Minibinder design against the Mor transcription activator domain-containing protein

The target is the Mor transcription activator domain-containing protein, and the sequence shown may be just one domain of it.

Target sequence: MTTWDTDYLPPSLCELVDVIGLQATQSLVSEYGGVRLTVPTKMPEDHPLADLLGIDAARKLSHHYAQERLDVPNAKAAIMAVRNQNMRQEHADGDSARVLARRYRLTERRVWEILSEGMPDDRQADMFSEGEAR

Starting binder sequence: MSDLSPEEADRRARELFRERDEAMERFKRGGSPEALLEAFERVDREMREIGASPEHVGFSLLASQIARERVERARQ

Structure prediction before any mutation:
Amino acid sequence: MTTWDTDYLPPSLCELVDVIGLQATQSLVSEYGGVRLTVPTKMPEDHPLADLLGIDAARKLSHHYAQERLDVPNAKAAIMAVRNQNMRQEHADGDSARVLARRYRLTERRVWEILSEGMPDDRQADMFSEGEAR
Amino acid sequence: MSDLSPEEADRRARELFRERDEAMERFKRGGSPEALLEAFERVDREMREIGASPEHVGFSLLASQIARERVERARQ
């Protein structure tokens, strides 16, 4: 049985998904990840958030976060953690490090580092790994 | 191999996230956990096939982990 480590899933990200859905959350995090936003209590149709998310999702955001500031989570660390976990599972299921290196566009050396580390805090070492910024 | 332009791949990726949202709504209304997980696995595969950005592919994998957590919680 695979034990899921939910430490990689930021609670604020999961809350956003529950409030506005996956499509709108992806858009919000892509544009404003790591940013603190002021969410208007009454969402106008021409607000940048309504343009980005669609008016329905933007209004759900206003309803939930009325008169509060929203700290939009930075998804990069969560994305890397989930990628690494998925890679470890695929290796356990039989895919070679060479196949995984090609699939995830990493060096084979980096793949072996990920496979050997379990759930490391490697954001410093990996933020500027070759081929990941593209 | 994808023939989509970057703009076309981005548009399709957003549609795929909308399809995930629809599947999640069906699950919340009593739909099959297996149908939810199958829909999410299918989207993960298509994200890679269309040449979606690494950010979209990664977020797709994150969404699938959330779905598995929701299914596990419902089974308890």

Every structure and outcome described here comes from a model's prediction, and none from an experiment.

The first mutant, D21E + A63R + E69D, is predicted to bind far worse than the starting design and has no dependable bound structure. Originally, binder Asp21 lies against target Gly21 and Leu22 and hydrogen bonds to the backbone of Leu22 and Gln23. Ala63, in the binder's third helix, also rests on Leu22, while Glu69 only grazes target Thr6. Two swaps thus disturb the surroundings of the same leucine, but their effects cannot be separated. The starting design remains the parent sequence, the best design so far.

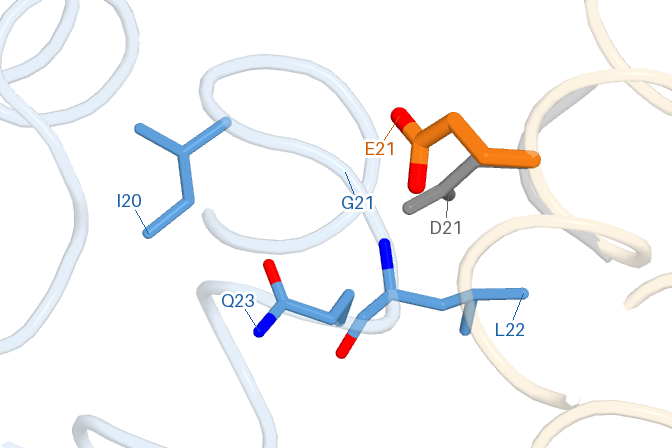
D21E laid onto the parent's pose near target Gly21, Leu22 and Gln23, with the old side chain gray, the new one orange and target residues blue. These views use one predicted model apiece and draw its polar contacts as dashes; the discussion ignores those that don't recur across predictions.

With K28R + D44N + E69Q, predicted affinity increases. Binder positions 28 and 44 make no consistent target contact before or after, and position 69 trades a glancing touch on target Thr6 for one on Cys14. Elsewhere, binder Leu62 gains contact with target Ala78 and Gln65 with Val82, while Arg20 loosens from Leu22 and Arg68 leaves Trp4. Removing two negative charges might ease the approach to the target's acidic residues, but the contacts single out no swap. This mutant becomes the parent sequence.

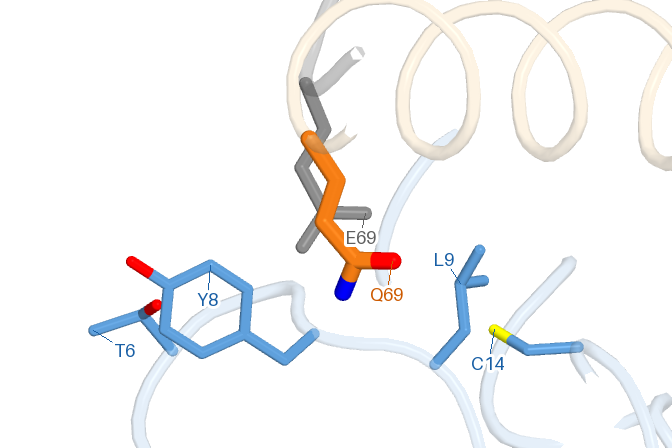
E69Q with target Thr6, Tyr8, Leu9 and Cys14.

D21P is predicted to bind far worse than the new parent, and the model cannot place it reliably. Target Leu22 and Gln23 begin a helix, where backbone NH groups lack their usual partners, and the binder's aspartate appears to cap them. Proline has no side-chain acceptor for that job and may also distort the binder's first helix.

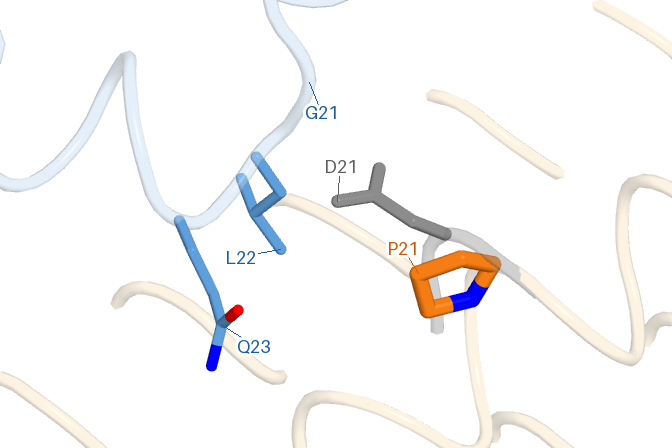
D21P with target Gly21, Leu22 and Gln23.

A63Q brings a large decrease in predicted affinity. The binder's alanine sets a methyl group against target Leu22, whereas the glutamine mutant has no trustworthy pose to inspect. One plausible reading is that a flexible, polar side chain costs too much to bury in this hydrophobic spot.

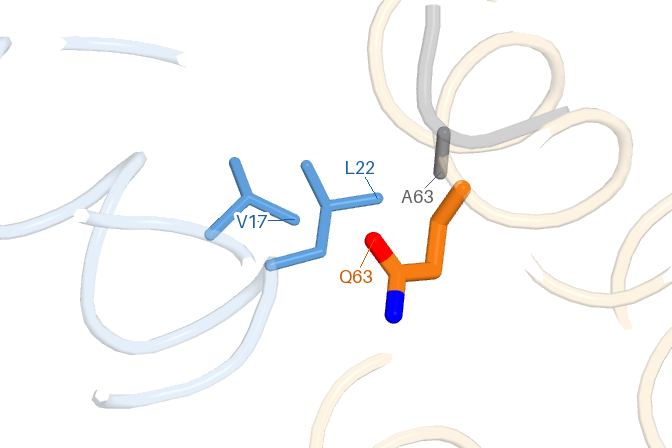
A63Q with target Val17 and Leu22.

I66Y leaves predicted affinity about the same. Ile66, on the binder's third helix, touches target Leu9 and Val17. Tyrosine keeps both, adds Cys14 and hydrogen bonds to Asp18. Binder Arg20 also picks up target Leu22 and Gln26, while Asp21 loses its packing on Leu22. The site evidently has room for a ring, but the extra contacts bring no net benefit, and the parent keeps isoleucine.

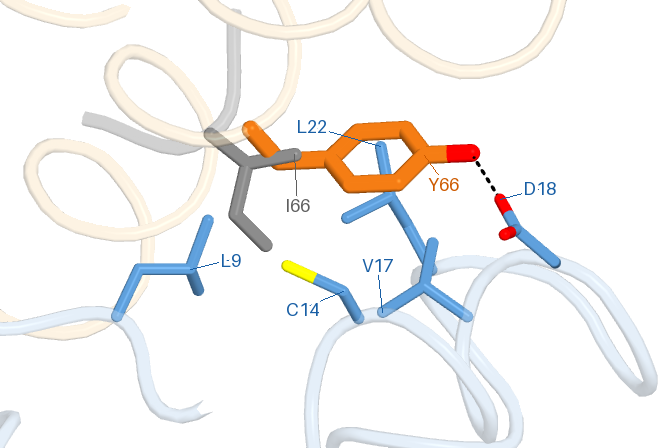
I66Y with target Leu9, Cys14, Val17, Asp18 and Leu22.

The mutant D21S + A63M + E72K is predicted to bind far worse, with no reliable docking position. Binder Glu72 has no regular target contact to lose, so suspicion falls on the swaps beside target Leu22. Serine is shorter than the capping aspartate and uncharged, and methionine must find space where alanine sat. Neither can be blamed individually.

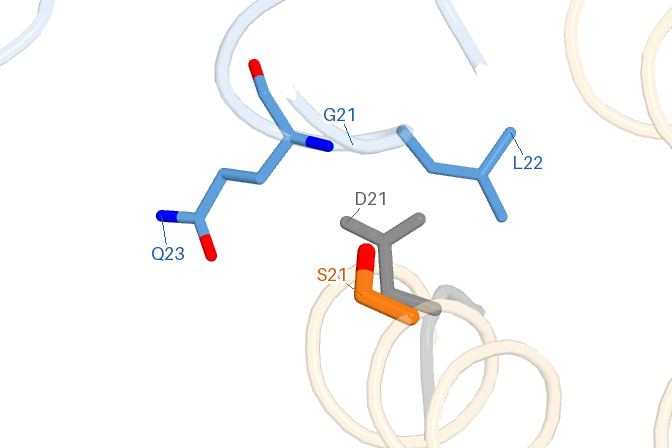
D21S with target Gly21, Leu22 and Gln23.

Predicted affinity decreases steeply for R48Y + F59S + Q65M, and the bound arrangement becomes uncertain. In the parent, Arg48 on the binder's second helix forms a salt bridge with target Glu90, hydrogen bonds to Tyr104 and lies against the like-charged Arg103. Binder Phe59 fits among target Leu22, Thr25, Gln26 and Ile79, and Gln65 touches Val82. Serine would leave most of the phenylalanine's space empty, a likely cost, though the other swaps may contribute.

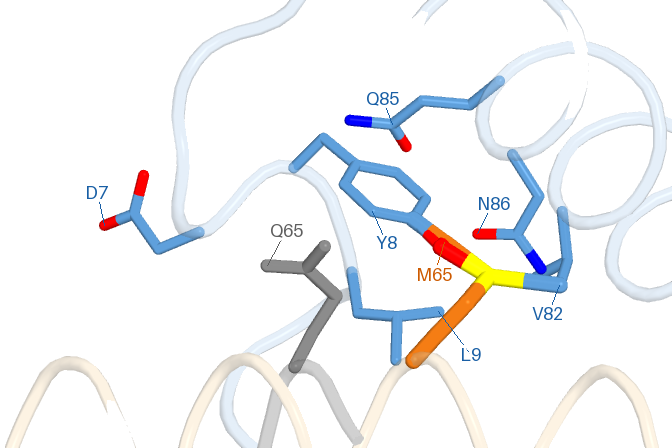
Q65M with target Leu9, Val82, Gln85 and Asn86.

R48I + A52L + R70Q is predicted to bind worse. Binder Ile48 still lies against target Arg103 and Tyr104, but without the arginine's salt bridge or hydrogen bond. Loop position 52 makes no lasting contact with either side chain. At binder position 70, a salt bridge to target Asp18 becomes a neutral hydrogen bond. Binder Arg20 again gains Leu22 and Gln26 as Asp21 packs less on Leu22. The lost charge pairs could explain the decline, in unknown proportions.

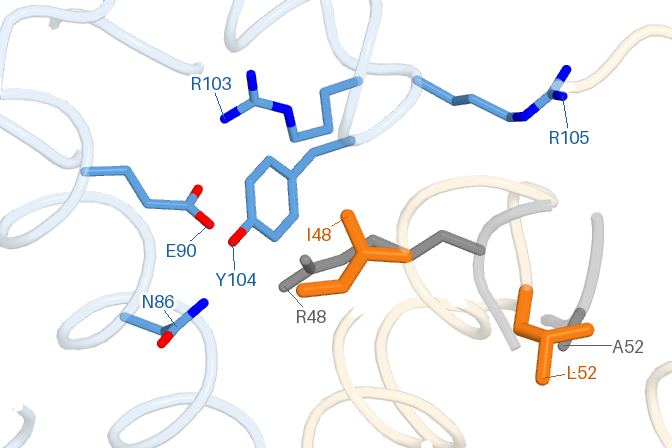
R48I and A52L with target Asn86, Glu90, Arg103 and Tyr104.

F59D on its own is predicted to bind far worse and yields no credible complex. It removes the binder's ring from between target Leu22, Thr25, Gln26 and Ile79 and puts a small, charged group in its place. Lost packing and the expense of stripping water from a carboxylate probably both matter.

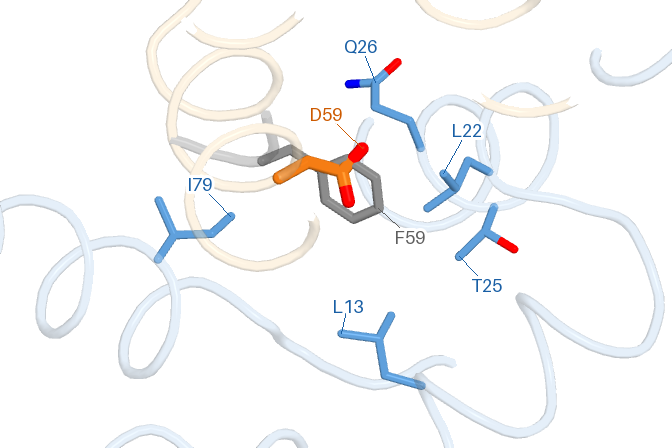
F59D laid onto the parent's pose among target Leu13, Leu22, Thr25, Gln26 and Ile79.

For L62R, predicted affinity decreases sharply and no well-defined pose emerges. Binder Leu62, about one helical turn from Phe59, nestles against target Leu9, Leu13 and Ala78. These nonpolar side chains offer nothing to balance arginine's charge, which suggests that the position needs to stay hydrophobic.

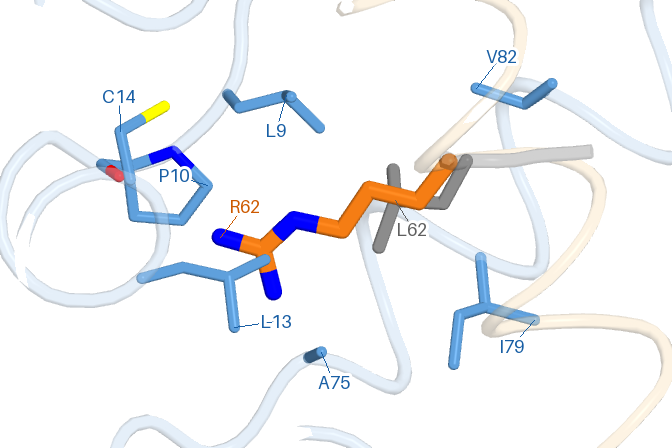
L62R laid onto the parent's pose near target Leu9, Leu13, Ile79 and Val82.

D21N is predicted to bind worse. Asparagine nearly matches aspartate in shape, yet it only brushes target Leu22 and Gln23, and the backbone hydrogen bonds disappear. Binder Arg20 gains packing on Leu22 and a hydrogen bond to Gln26 without making up the difference. This suggests that the negative charge matters, since a carboxylate suits the positive end of a helix better than a neutral amide does.

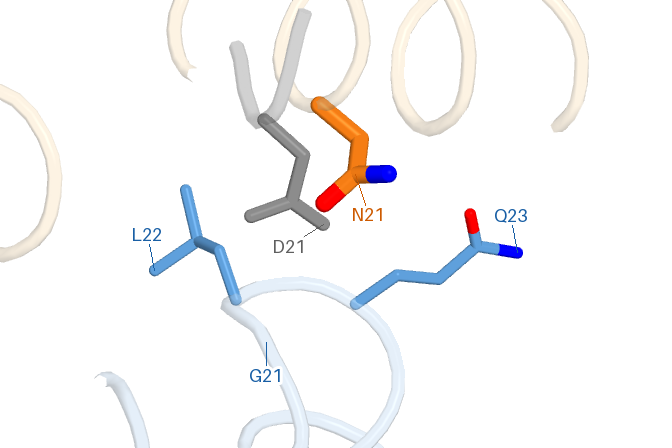
D21N with target Gly21, Leu22 and Gln23.

The swaps F17Q + D21R + Q65A together cause a large decrease in predicted affinity. Phe17, on the binder's first helix, lies across target Gln23 and Gln26, and glutamine replaces that packing with a hydrogen bond to Gln26. Binder Arg21 hydrogen bonds to Gln23 but does not reproduce the backbone cap. Ala65 keeps target Val82 and adds Leu9, and binder Arg20 settles on Leu22. The losses at positions 17 and 21 are the likelier causes, although neither is isolated here.

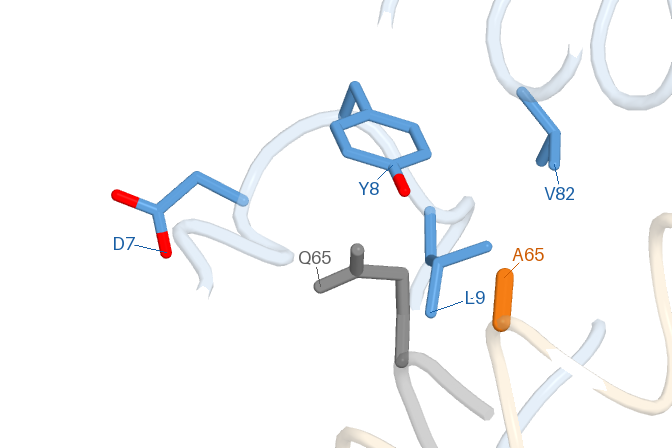
Q65A with target Asp7, Tyr8, Leu9 and Val82.

R70L is predicted to bind far worse. The binder's arginine pairs with target Asp18, while leucine makes no persistent contact. Binder Asp21 also loses packing on Leu22 and Leu62 on Ala78, although Arg20 gains Leu22 and Gln26. The salt bridge may therefore help seat the third helix, a reading consistent with the decline of the earlier mutant containing R70Q.

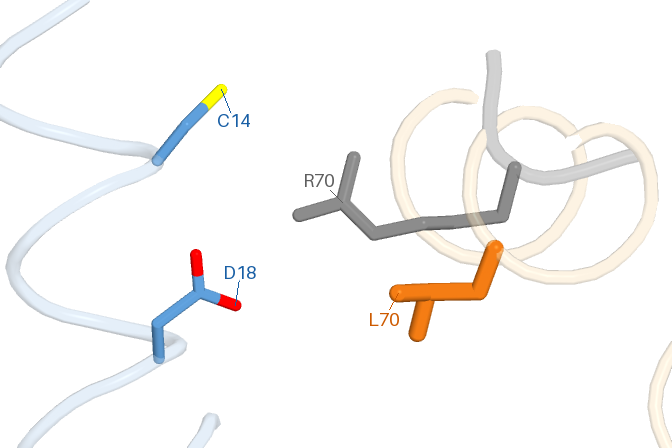
R70L with target Cys14 and Asp18.

Q65K makes no appreciable difference to predicted affinity. Lysine rests on target Val82 as the binder's glutamine does, presumably through the carbon chain that both have. The added charge forms no salt bridge, and binder Leu62 slips away from target Ala78. The parent sequence retains Gln65.

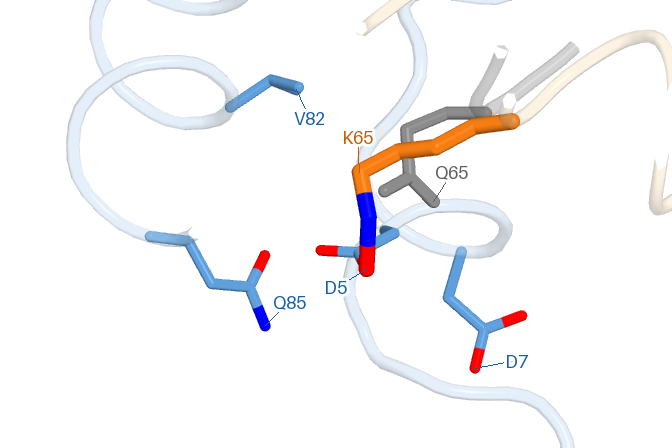
Q65K with target Asp5, Asp7, Val82 and Gln85.

D21L + F59Y + L62M is predicted to bind far worse, and its position on the target is unresolved. Binder Leu21 cannot hydrogen bond to the backbone of target Leu22 and Gln23 through its side chain. The other swaps are milder, adding a hydroxyl to the ring near target Thr25 and Ile79 and a more flexible chain beside Leu9 and Leu13. Loss of the cap might suffice, so this mutant says little about tyrosine or methionine alone.

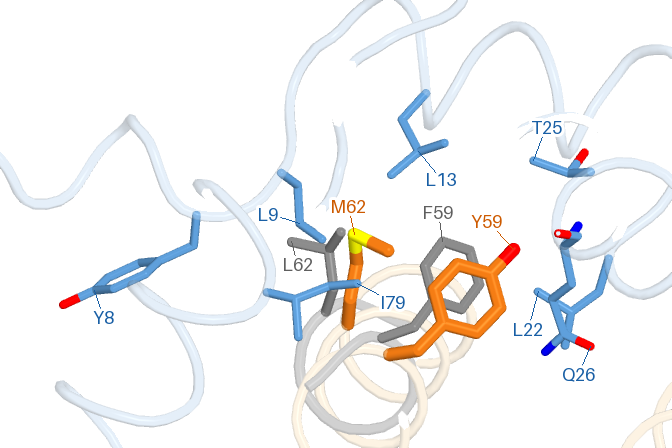
F59Y and L62M with target Leu9, Leu13, Leu22, Thr25, Gln26 and Ile79.

With F17V, predicted affinity decreases. The binder's valine still touches target Gln23 but no longer reaches Gln26, and Arg20 gains contact with Leu22. Glutamines are polar, yet their carbon chains and flat amides offer a packing surface, which a broad ring seems to cover better than a short, branched side chain.

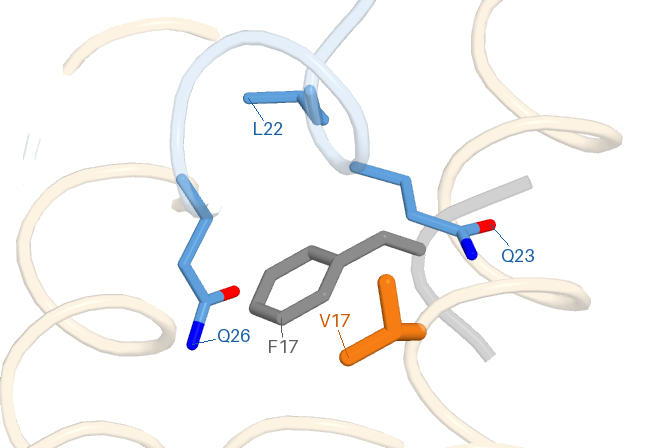
F17V with target Leu22, Gln23 and Gln26.

F40W is predicted to bind far worse. Phe40 reaches from the binder's second helix to target Leu22, a contact that tryptophan fails to hold. Binder Arg20 gains Leu22, but Leu62 loses Ala78 and Gln65 loses Val82. These more distant losses suggest that the larger ring shifts the binder's helices or their seating on the target.

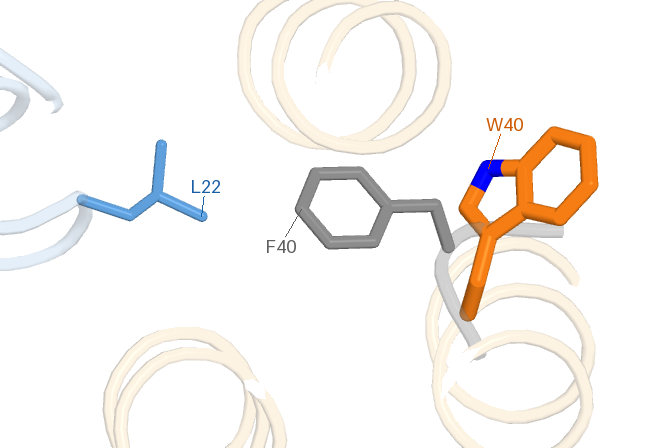
F40W with target Leu22.

R20M increases predicted affinity. Arg20, on the binder's first helix, hardly reaches target Leu22 in the parent, whereas methionine packs against it. A flexible, uncharged side chain probably completes the hydrophobic surround that binder Phe40, Phe59 and Ala63 give this leucine. The swap is carried into the parent sequence.

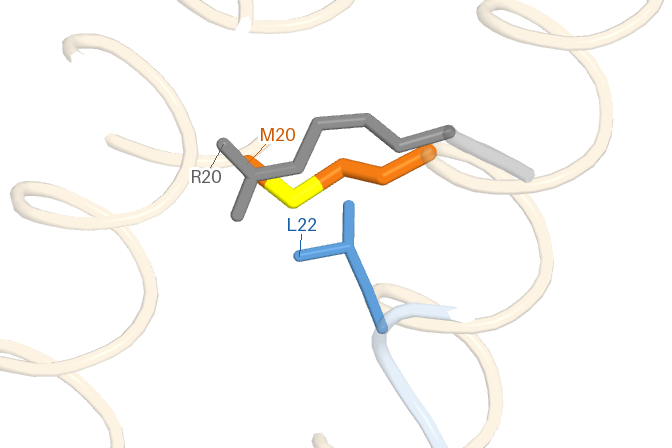
R20M with target Leu22.

A63W is predicted to bind about as well as this updated parent. Where the binder's alanine touches only target Leu22, tryptophan also reaches Leu13, Val17, Thr25 and Gln26, hydrogen bonding to the last, and binder Phe59 gains Val29. In exchange, binder Met20 loses its packing on Leu22, Glu55 on Ser30 and His56 on Gln26. Gains and losses appear to cancel, so alanine stays. Size alone evidently cannot explain the earlier A63Q result.

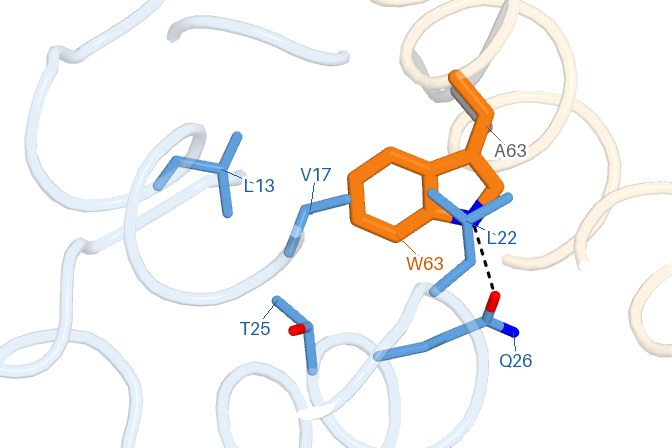
A63W with target Leu13, Val17, Leu22, Thr25 and Gln26.

The best design overall carries R20M + K28R + D44N + E69Q. It is predicted to bind far better than the starting design, with a confidently modelled interface. In this complex, binder Arg28 forms a salt bridge with target Asp18, a contact that was not steady when the swap was introduced.

Final binder sequence: MSDLSPEEADRRARELFREMDEAMERFRRGGSPEALLEAFERVNREMREIGASPEHVGFSLLASQIARQRVERARQ

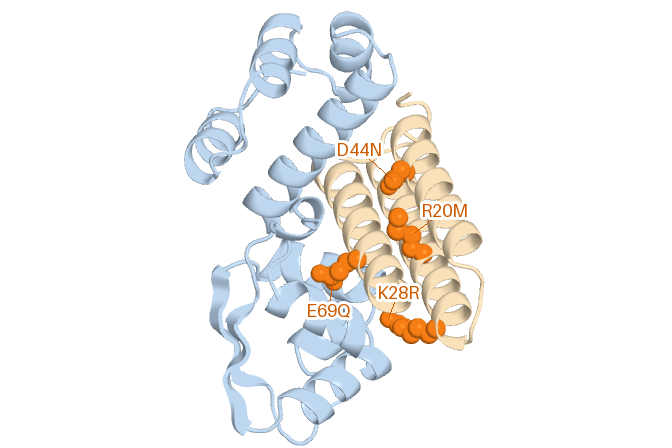
The whole final complex, with the target pale blue, the binder pale orange and side chains that differ from the start as orange spheres.

The predictions favor a binder that encloses target Leu22 with nonpolar side chains, here Met20, Phe40, Phe59 and Ala63, while Asp21 caps the backbone of Leu22 and Gln23. Both replacements of that aspartate tested alone lower predicted affinity. The models also favor an aromatic ring at binder position 17 over target Gln23 and Gln26, leucine at 62 against Leu9, Leu13 and Ala78, and arginine at 70 opposite Asp18. Support for Arg48 is weaker, since it changes only alongside other residues.

Lysine at binder position 65, tyrosine at 66 and tryptophan at 63 are each tolerated without a predicted gain, so more contacts are not enough in themselves. The predictions argue against aspartate at 59, arginine at 62, glutamine at 63, tryptophan at 40, a small side chain at 17, and any swap that gives up the helix cap at 21 or the salt bridge at 70.